Designing a minibinder against a TolC family protein

The target is a TolC family protein from Bacteroidota.

Target sequence: MYPCIETSAWPAFSNGFLQTRNERIAKLQIENSKVRVDQQTQSVNSQLISAYQTYLTNLELVELEQRNEEIAKQNLDITMEKYRIGTITTLEVRTAQVNYVNAMARNSQAKYQAKVSEVTLKELAGNITF

Starting binder sequence: DFLKAFFSRLSKSEKKELAEKYKSWAKKFRKILKENPDDDDSDEEAKEFADYFEEIFKALKKGDYEKVVKLLENN

The predicted pose of the binder on its target:
Amino acid sequence: MYPCIETSAWPAFSNGFLQTRNERIAKLQIENSKVRVDQQTQSVNSQLISAYQTYLTNLELVELEQRNEEIAKQNLDITMEKYRIGTITTLEVRTAQVNYVNAMARNSQAKYQAKVSEVTLKELAGNITF
Amino acid sequence: DFLKAFFSRLSKSEKKELAEKYKSWAKKFRKILKENPDDDDSDEEAKEFADYFEEIFKALKKGDYEKVVKLLENN
Repeated sequence: MYPCIETSAWPAFSNGFLQTRNERIAKLQIENSKVRVDQQTQSVNSQLISAYQTYLTNLELVELEQRNEEIAKQNLDITMEKYRIGTITTLEVRTAQVNYVNAMARNSQAKYQAKVSEVTLKELAGNITF
Repeated sequence: DFLKAFFSRLSKSEKKELAEKYKSWAKKFRKILKENPDDDDSDEEAKEFADYFEEIFKALKKGDYEKVVKLLENN
């Protein structure tokens, strides 16, 4: 039977010990939450850095492949002129034309990959910016 | 597979532009035939080349990319 269930009869002495233990528990809980936030932040930052590096690499590839396409087109134009003058064969013109189509295809693929990596990067950045 | 994927990604505008390049190249070689009728070996090669470009142009317009790739790979 608890006719006086109020622990106020138990002096501040008992309450003081309980409050100190609760402060230690609360500090540990805060520290654990901080560690979890830090781990998640590091994971997101690592994914973001990797996506950014992939994006930059893909932009460099686009620039290279666009220059390669321009060179292949110039080479085809030169080769057609040499054929018109009679200094080379149709095989050389066919080779240059096929090289130009392949360069266009590589440039198209590089642009596609750059766009995919841009979207990936934006999705990661949007997920961390609320 | 690589070239087929490339042709499949082309927009309508990009496909038209590429087809017109092949048509223009076919015209150039037919012009060479007309301007140099005395060169028998050049005439036969230029005719074959004009026909080759014309076939690619026609296949591109039809969207027959398998034929386009076959023509490109057979040289």

The structures and outcomes that follow are computed predictions, plausible but not verified by any measurement.

Is a binder with Phe29Met and Glu48Asp predicted to improve on the starting design? No, it is a step backward. Met29 keeps the contact with the target's Tyr83, and binder position 48 has no lasting contact in either form. Losing an aromatic partner for Tyr83 may be the cost, but the two edits cannot be separated. The starting design remains the current lead.

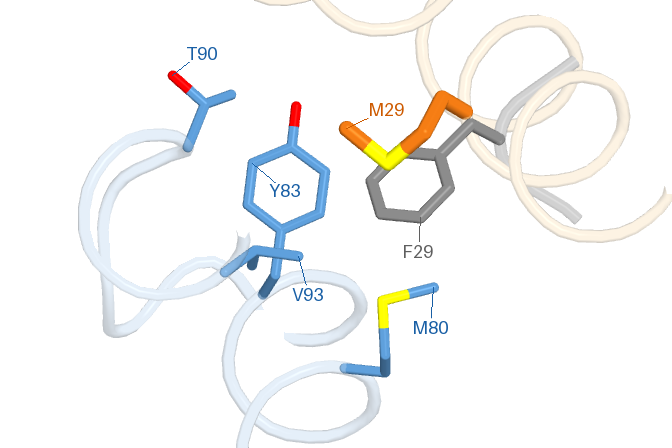
Phe29Met is shown with the old side chain in gray, the new one in orange, and target Met80, Tyr83, Thr90 and Val93 in blue. The close-ups each come from a single predicted structure, whose polar contacts are dashed; the text goes by what most predictions agree on, which may be fewer bonds.

If the binder carried Phe2Glu and Ile32Glu, would its predicted binding get stronger? No, it would stay about the same, so neither edit is kept. Phe2 rests against the target's Ala105, Arg106 and Gln109, which Glu2 only grazes. Glu32 loses target Tyr83 but stays beside Arg84, whose positive charge may suit it. Binder Arg9 also gains a contact with target Tyr112.

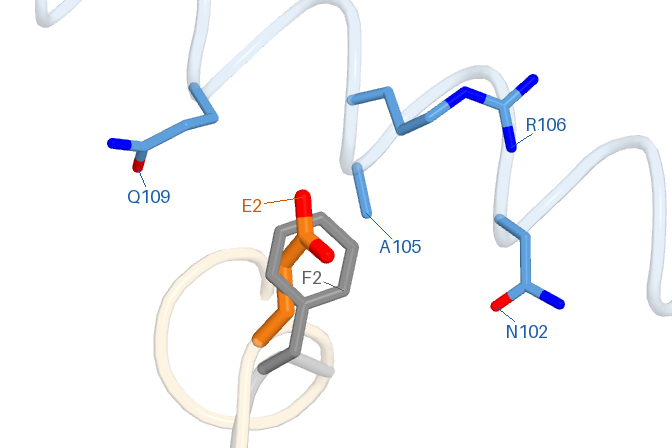
Phe2Glu is shown with target Asn102, Ala105, Arg106 and Gln109.

Should we expect a design with Phe29Trp and Ile32Val to bind better or worse than the current lead? Much worse, and the model cannot place it reliably on the target. Both original side chains touch the target's Tyr83, and Ile32 also reaches Arg84. Enlarging one while shortening the other may spoil their shared fit.

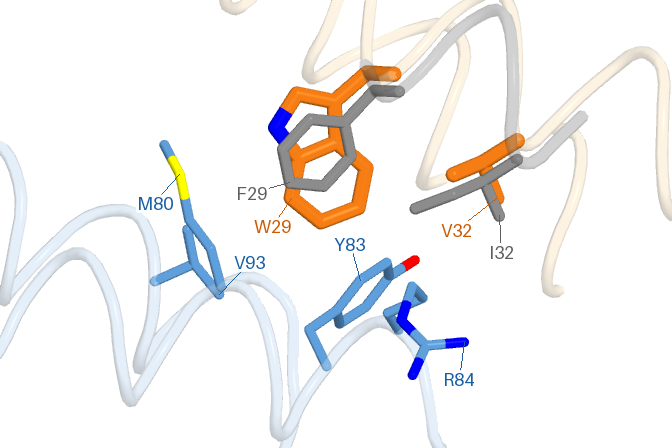
Phe29Trp and Ile32Val are shown with target Met80, Tyr83, Arg84 and Val93.

Is Trp25Met predicted to be an improvement? No, it is a large step backward, with no dependable bound structure. In the binder's second helix, Trp25 spans the target's Leu76, Met80 and Tyr100. Methionine is also hydrophobic, but its thin, flexible chain probably cannot cover that patch as the broad indole ring does.

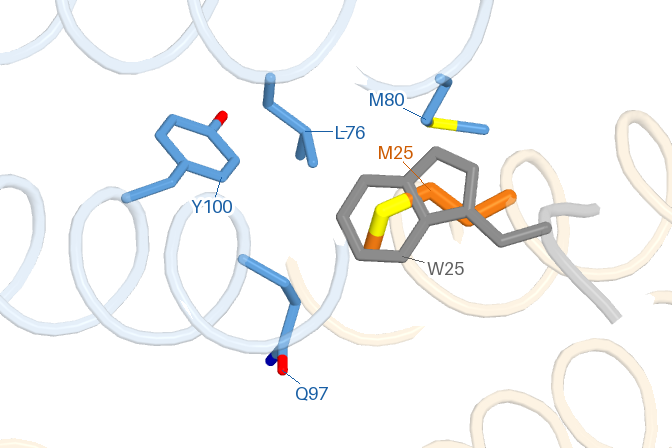
Trp25Met is shown with target Leu76, Met80, Gln97 and Tyr100.

Would Leu3Val with Ala46Ser strengthen the modelled binding? No, it would weaken sharply, leaving the binder's placement uncertain. In the current lead, Leu3 lies against the target's Asn102, and the backbone of Ala46 hydrogen-bonds to target Tyr83. Both replacements favor helices less than the originals do, and this design alone cannot tell us which matters.

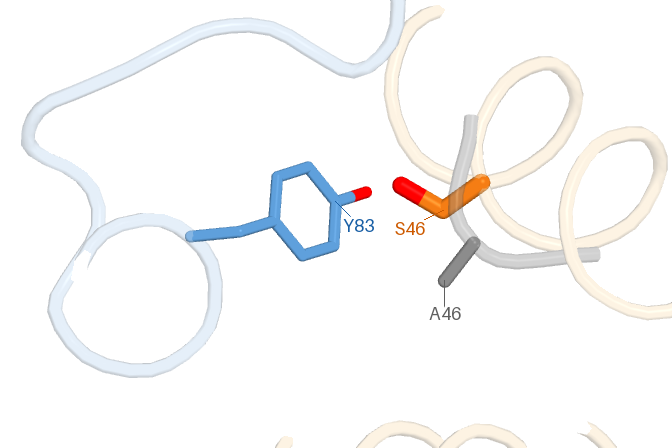
Ala46Ser is shown beside target Tyr83, with the variant overlaid on the earlier design's pose.

Suppose we order a design with Trp25Phe and Asn75Asp: is it expected to bind better or worse? Far worse. Phe25 still meets the target's Leu76 and Met80 but no longer reaches Tyr100. At the binder's tail, Asp75 replaces a backbone hydrogen bond to target Arg94 with a salt bridge, while binder Arg9 and Tyr22 pick up target Tyr112 and Val101, respectively. Given the methionine result, the smaller ring at position 25 probably outweighs these gains.

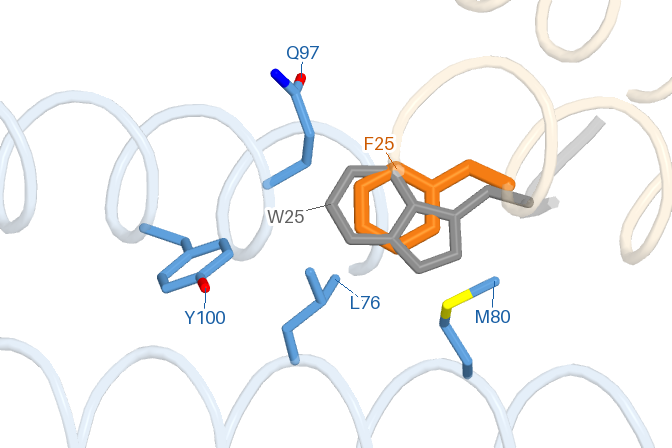
Trp25Phe is shown with target Leu76, Met80, Gln97 and Tyr100.

Is pairing Ala46Ser with Asn75Asp predicted to improve on the current lead? No, the two designs are roughly equal, and the lead stays. Ser46 hydrogen-bonds to the target's Tyr83, while Asp75 now only brushes target Arg94, so that salt bridge is not dependable. Since this pair is tolerated, suspicion for the previous two losses falls on Leu3Val and Trp25Phe.

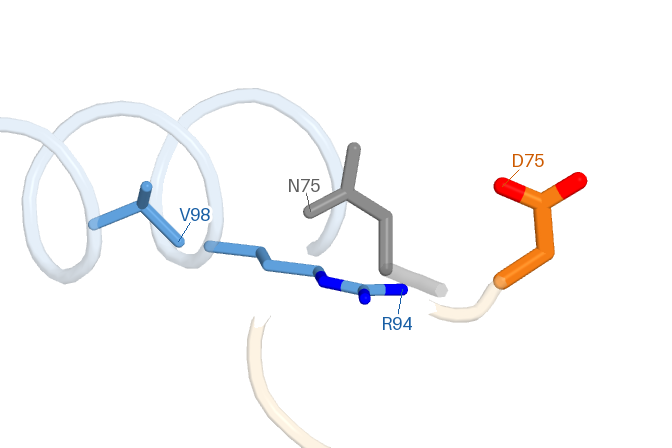
Asn75Asp is shown with target Arg94 and Val98.

If the binder carried Tyr22His and Tyr65Phe, would its computed binding get stronger? No, it would weaken greatly, and no trustworthy complex emerges. Tyr22 both leans on and hydrogen-bonds to the target's Gln97, which the shorter histidine may struggle to do. Binder Tyr65 has no regular target contact, though its edit could affect the fold.

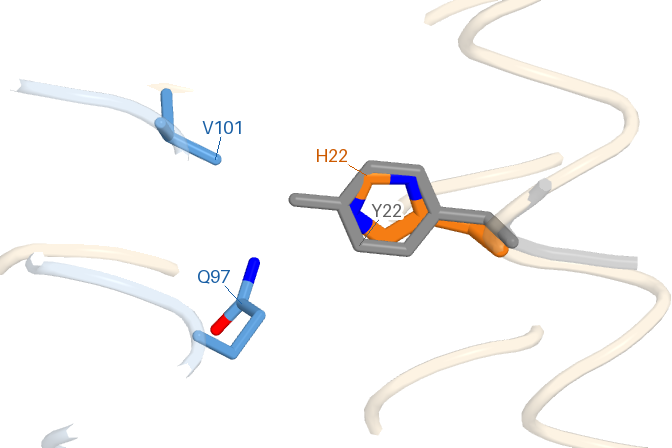
Tyr22His is shown with target Gln97 and Val101.

With Phe2Glu alone, should we expect better or worse binding? Worse. Glu2 loses the target's Ala105 and only skims Arg106 and Gln109, although binder Arg9 again gains target Tyr112. A charged group seems a poor substitute for nonpolar packing here, and the comparison suggests that Ile32Glu offset this cost earlier.

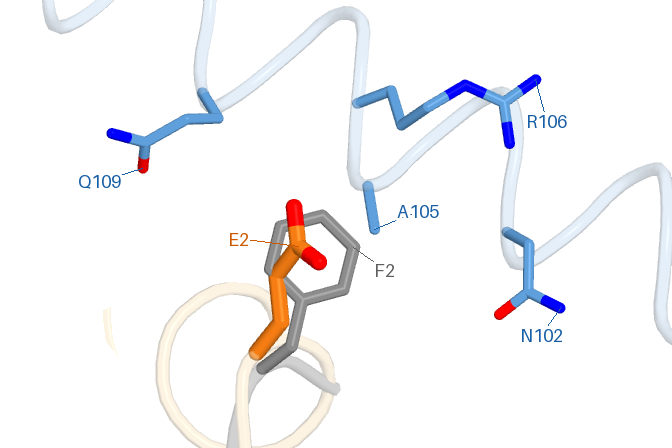
Phe2Glu is shown with target Asn102, Ala105, Arg106 and Gln109.

Is Arg9Ser a predicted improvement? No, it comes out about level and is set aside. Arg9 hydrogen-bonds to the target's Ser108 and Gln109, whereas serine scarcely reaches Ser108. Exposed hydrogen bonds compete with water and may be worth little, or a new contact between binder Phe7 and target Val101 may compensate.

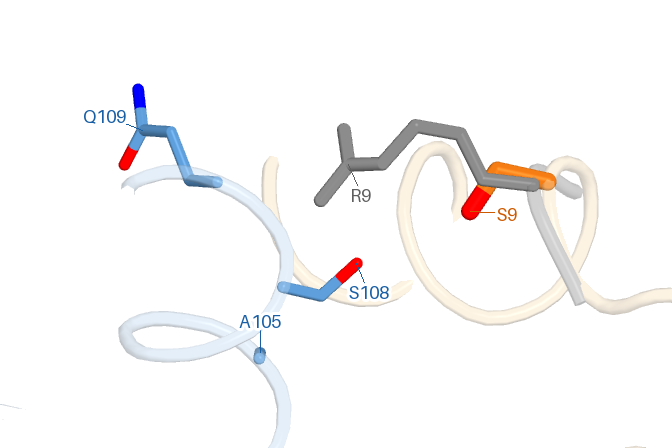
Arg9Ser is shown with target Ala105, Ser108 and Gln109.

Would Leu3Ala make the predicted binding stronger? No, much weaker, and the model no longer settles on a binding position. Alanine removes most of the side chain that meets the target's Asn102. Because alanine suits helices well, lost packing, against the target or within the binder, is the likelier cause.

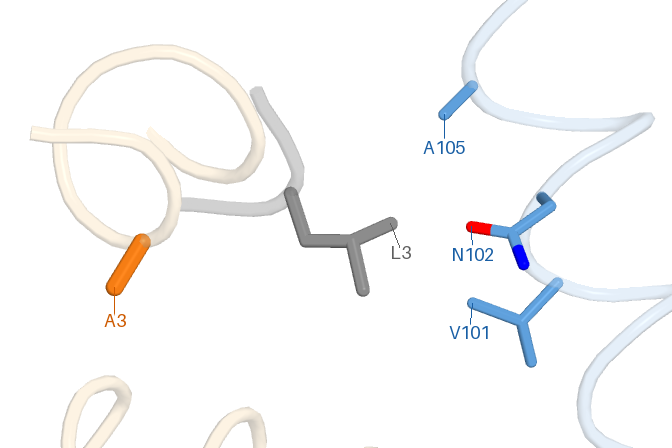
Leu3Ala is overlaid on the earlier design's pose, with target Val101, Asn102 and Ala105.

Is a Phe6Leu design expected to bind better or worse than the current lead? Much worse, with no reliable arrangement on the target. Phe6 sits in the binder's first helix, over the target's Met104, Ala105 and Ser108. The small alanine and serine probably leave room for a flat ring, which branched leucine fills poorly.

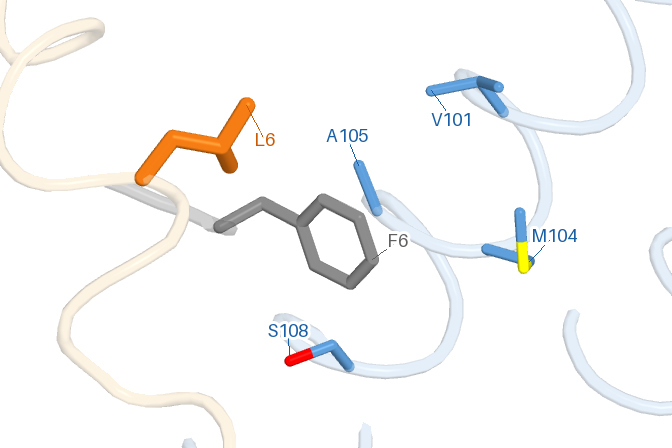
Phe6Leu is overlaid on the earlier design's pose, with target Val101, Met104, Ala105 and Ser108.

Is Leu3Val by itself predicted to be an improvement? No, it is a large setback, and the bound structure is again uncertain. This edit is enough to account for the loss seen when it accompanied Ala46Ser. Valine and alanine are both shorter than leucine, which suggests that reach matters at this position beside the target's Asn102.

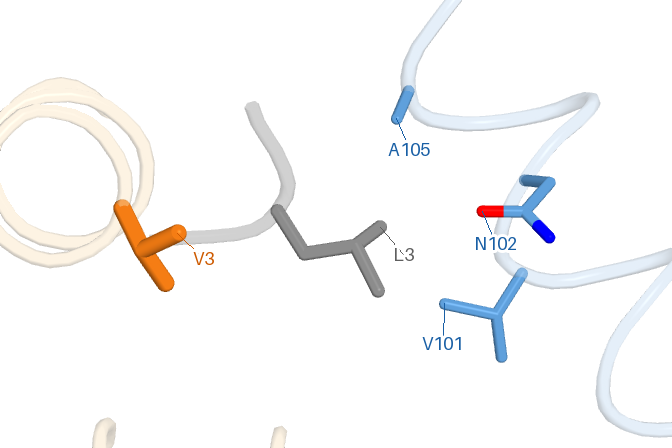
Leu3Val is overlaid on the earlier design's pose, with target Val101, Asn102 and Ala105.

If the binder carried Phe2Leu and Phe29Leu, would its modelled binding get stronger? No, it would fall steeply, with no convincing fit to inspect. The edits remove one ring from the target's Ala105, Arg106 and Gln109 and another from its Tyr83. Every replacement of Phe29 so far accompanies a loss, which points toward that position, although it has never changed alone.

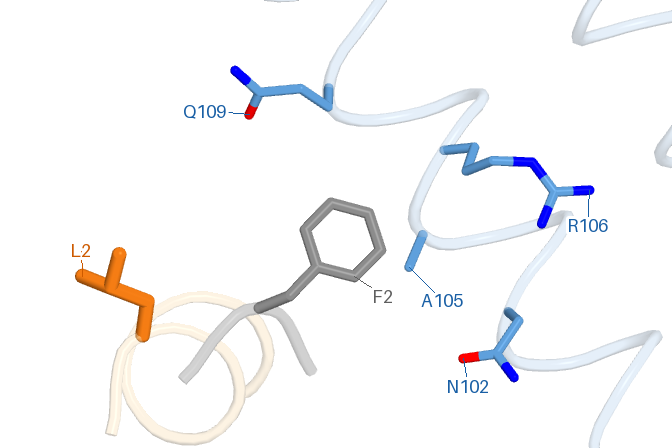
Phe2Leu is overlaid on the earlier design's pose, with target Asn102, Ala105, Arg106 and Gln109.

Suppose we order Phe2Leu with Glu45Asp: should we expect better or worse binding? Better, and this design becomes the current lead. Leu2 keeps nonpolar contact with the target's Ala105 and Arg106, and the shorter Asp45 still meets target Thr90. Binder Arg9 gains target Tyr112, but poorer designs do that too, so the contacts do not clearly explain the gain. Neither edit can take sole credit, though Phe29Leu now looks the likelier cause of the previous loss.

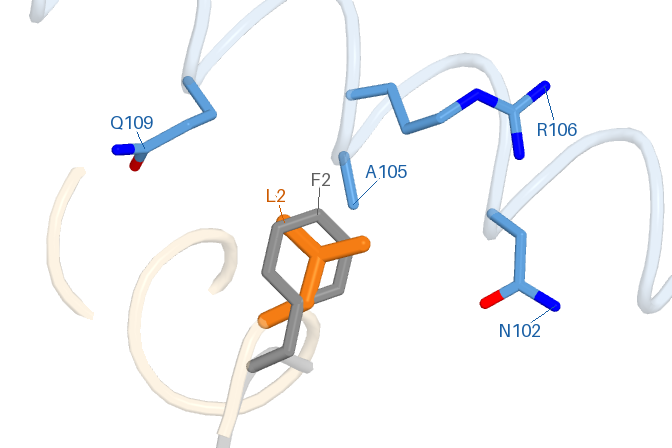
Phe2Leu is shown with target Asn102, Ala105, Arg106 and Gln109.

Is adding Phe49Leu predicted to improve on this new lead? Yes, and it is carried forward with Phe2Leu and Glu45Asp. From the binder's third helix, both the old and new side chains touch the target's Thr90 and Val93. Unchanged partners leave the reason open, but leucine may nestle more easily against these two branched residues than a rigid ring does.

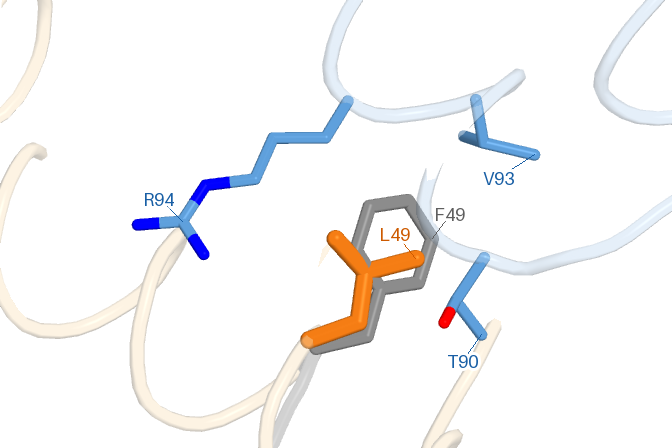
Phe49Leu is shown with target Thr90, Val93 and Arg94.

Would adding Phe6Tyr and Asn74Ser strengthen the predicted binding? No, it would stay about the same, and neither edit is kept. Tyr6 covers the target's Met104, Ala105 and Ser108 just as phenylalanine does, consistent with a need for a ring there. Ser74 forms new backbone and side-chain hydrogen bonds to target Arg94, and binder Ala46 settles against target Tyr83, without net benefit.

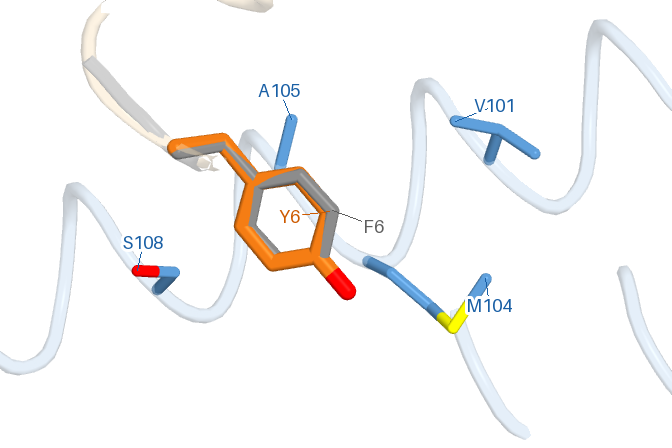
Phe6Tyr is shown with target Val101, Met104, Ala105 and Ser108.

The best design overall therefore carries Phe2Leu, Glu45Asp and Phe49Leu. It is predicted to bind far better than the starting design, and its interface is modelled with confidence.

Final binder sequence: DLLKAFFSRLSKSEKKELAEKYKSWAKKFRKILKENPDDDDSDEDAKELADYFEEIFKALKKGDYEKVVKLLENN

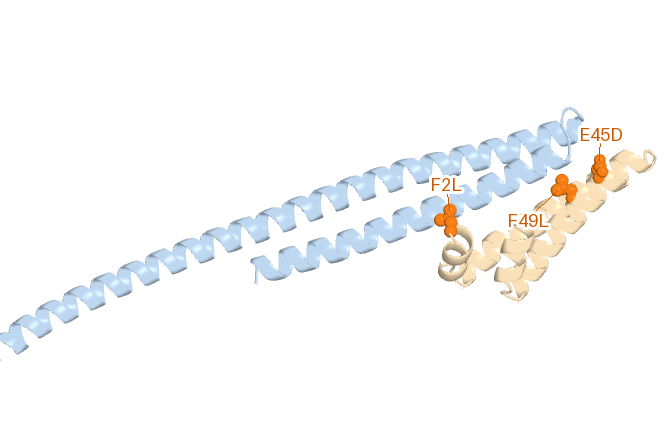
The final complex is shown with the target in pale blue, the binder in pale orange, and the Phe2Leu, Glu45Asp and Phe49Leu side chains as orange spheres.

What, then, does this target want from a binder? The predictions favor hydrophobic side chains of the proper size along its helices. Aromatic residues appear to carry the interface: binder Trp25 over target Leu76, Met80 and Tyr100, and phenylalanine or tyrosine at position 6 over target Met104, Ala105 and Ser108. Paired edits suggest also keeping Phe29 against target Tyr83 and Tyr22 against target Gln97. Leucine is favored at binder position 49, and at position 2 in combination with Asp45. Leu3 is worth preserving too, even though it is not among the final design's target contacts.

The predictions argue against shrinking binder positions 3, 6 or 25, and against placing glutamate at position 2 on its own. Polar contacts at the edges seem to count for less: the hydrogen bonds of binder Arg9 can go with little change, and the designs that add bonds to target Arg94 show no predicted gain.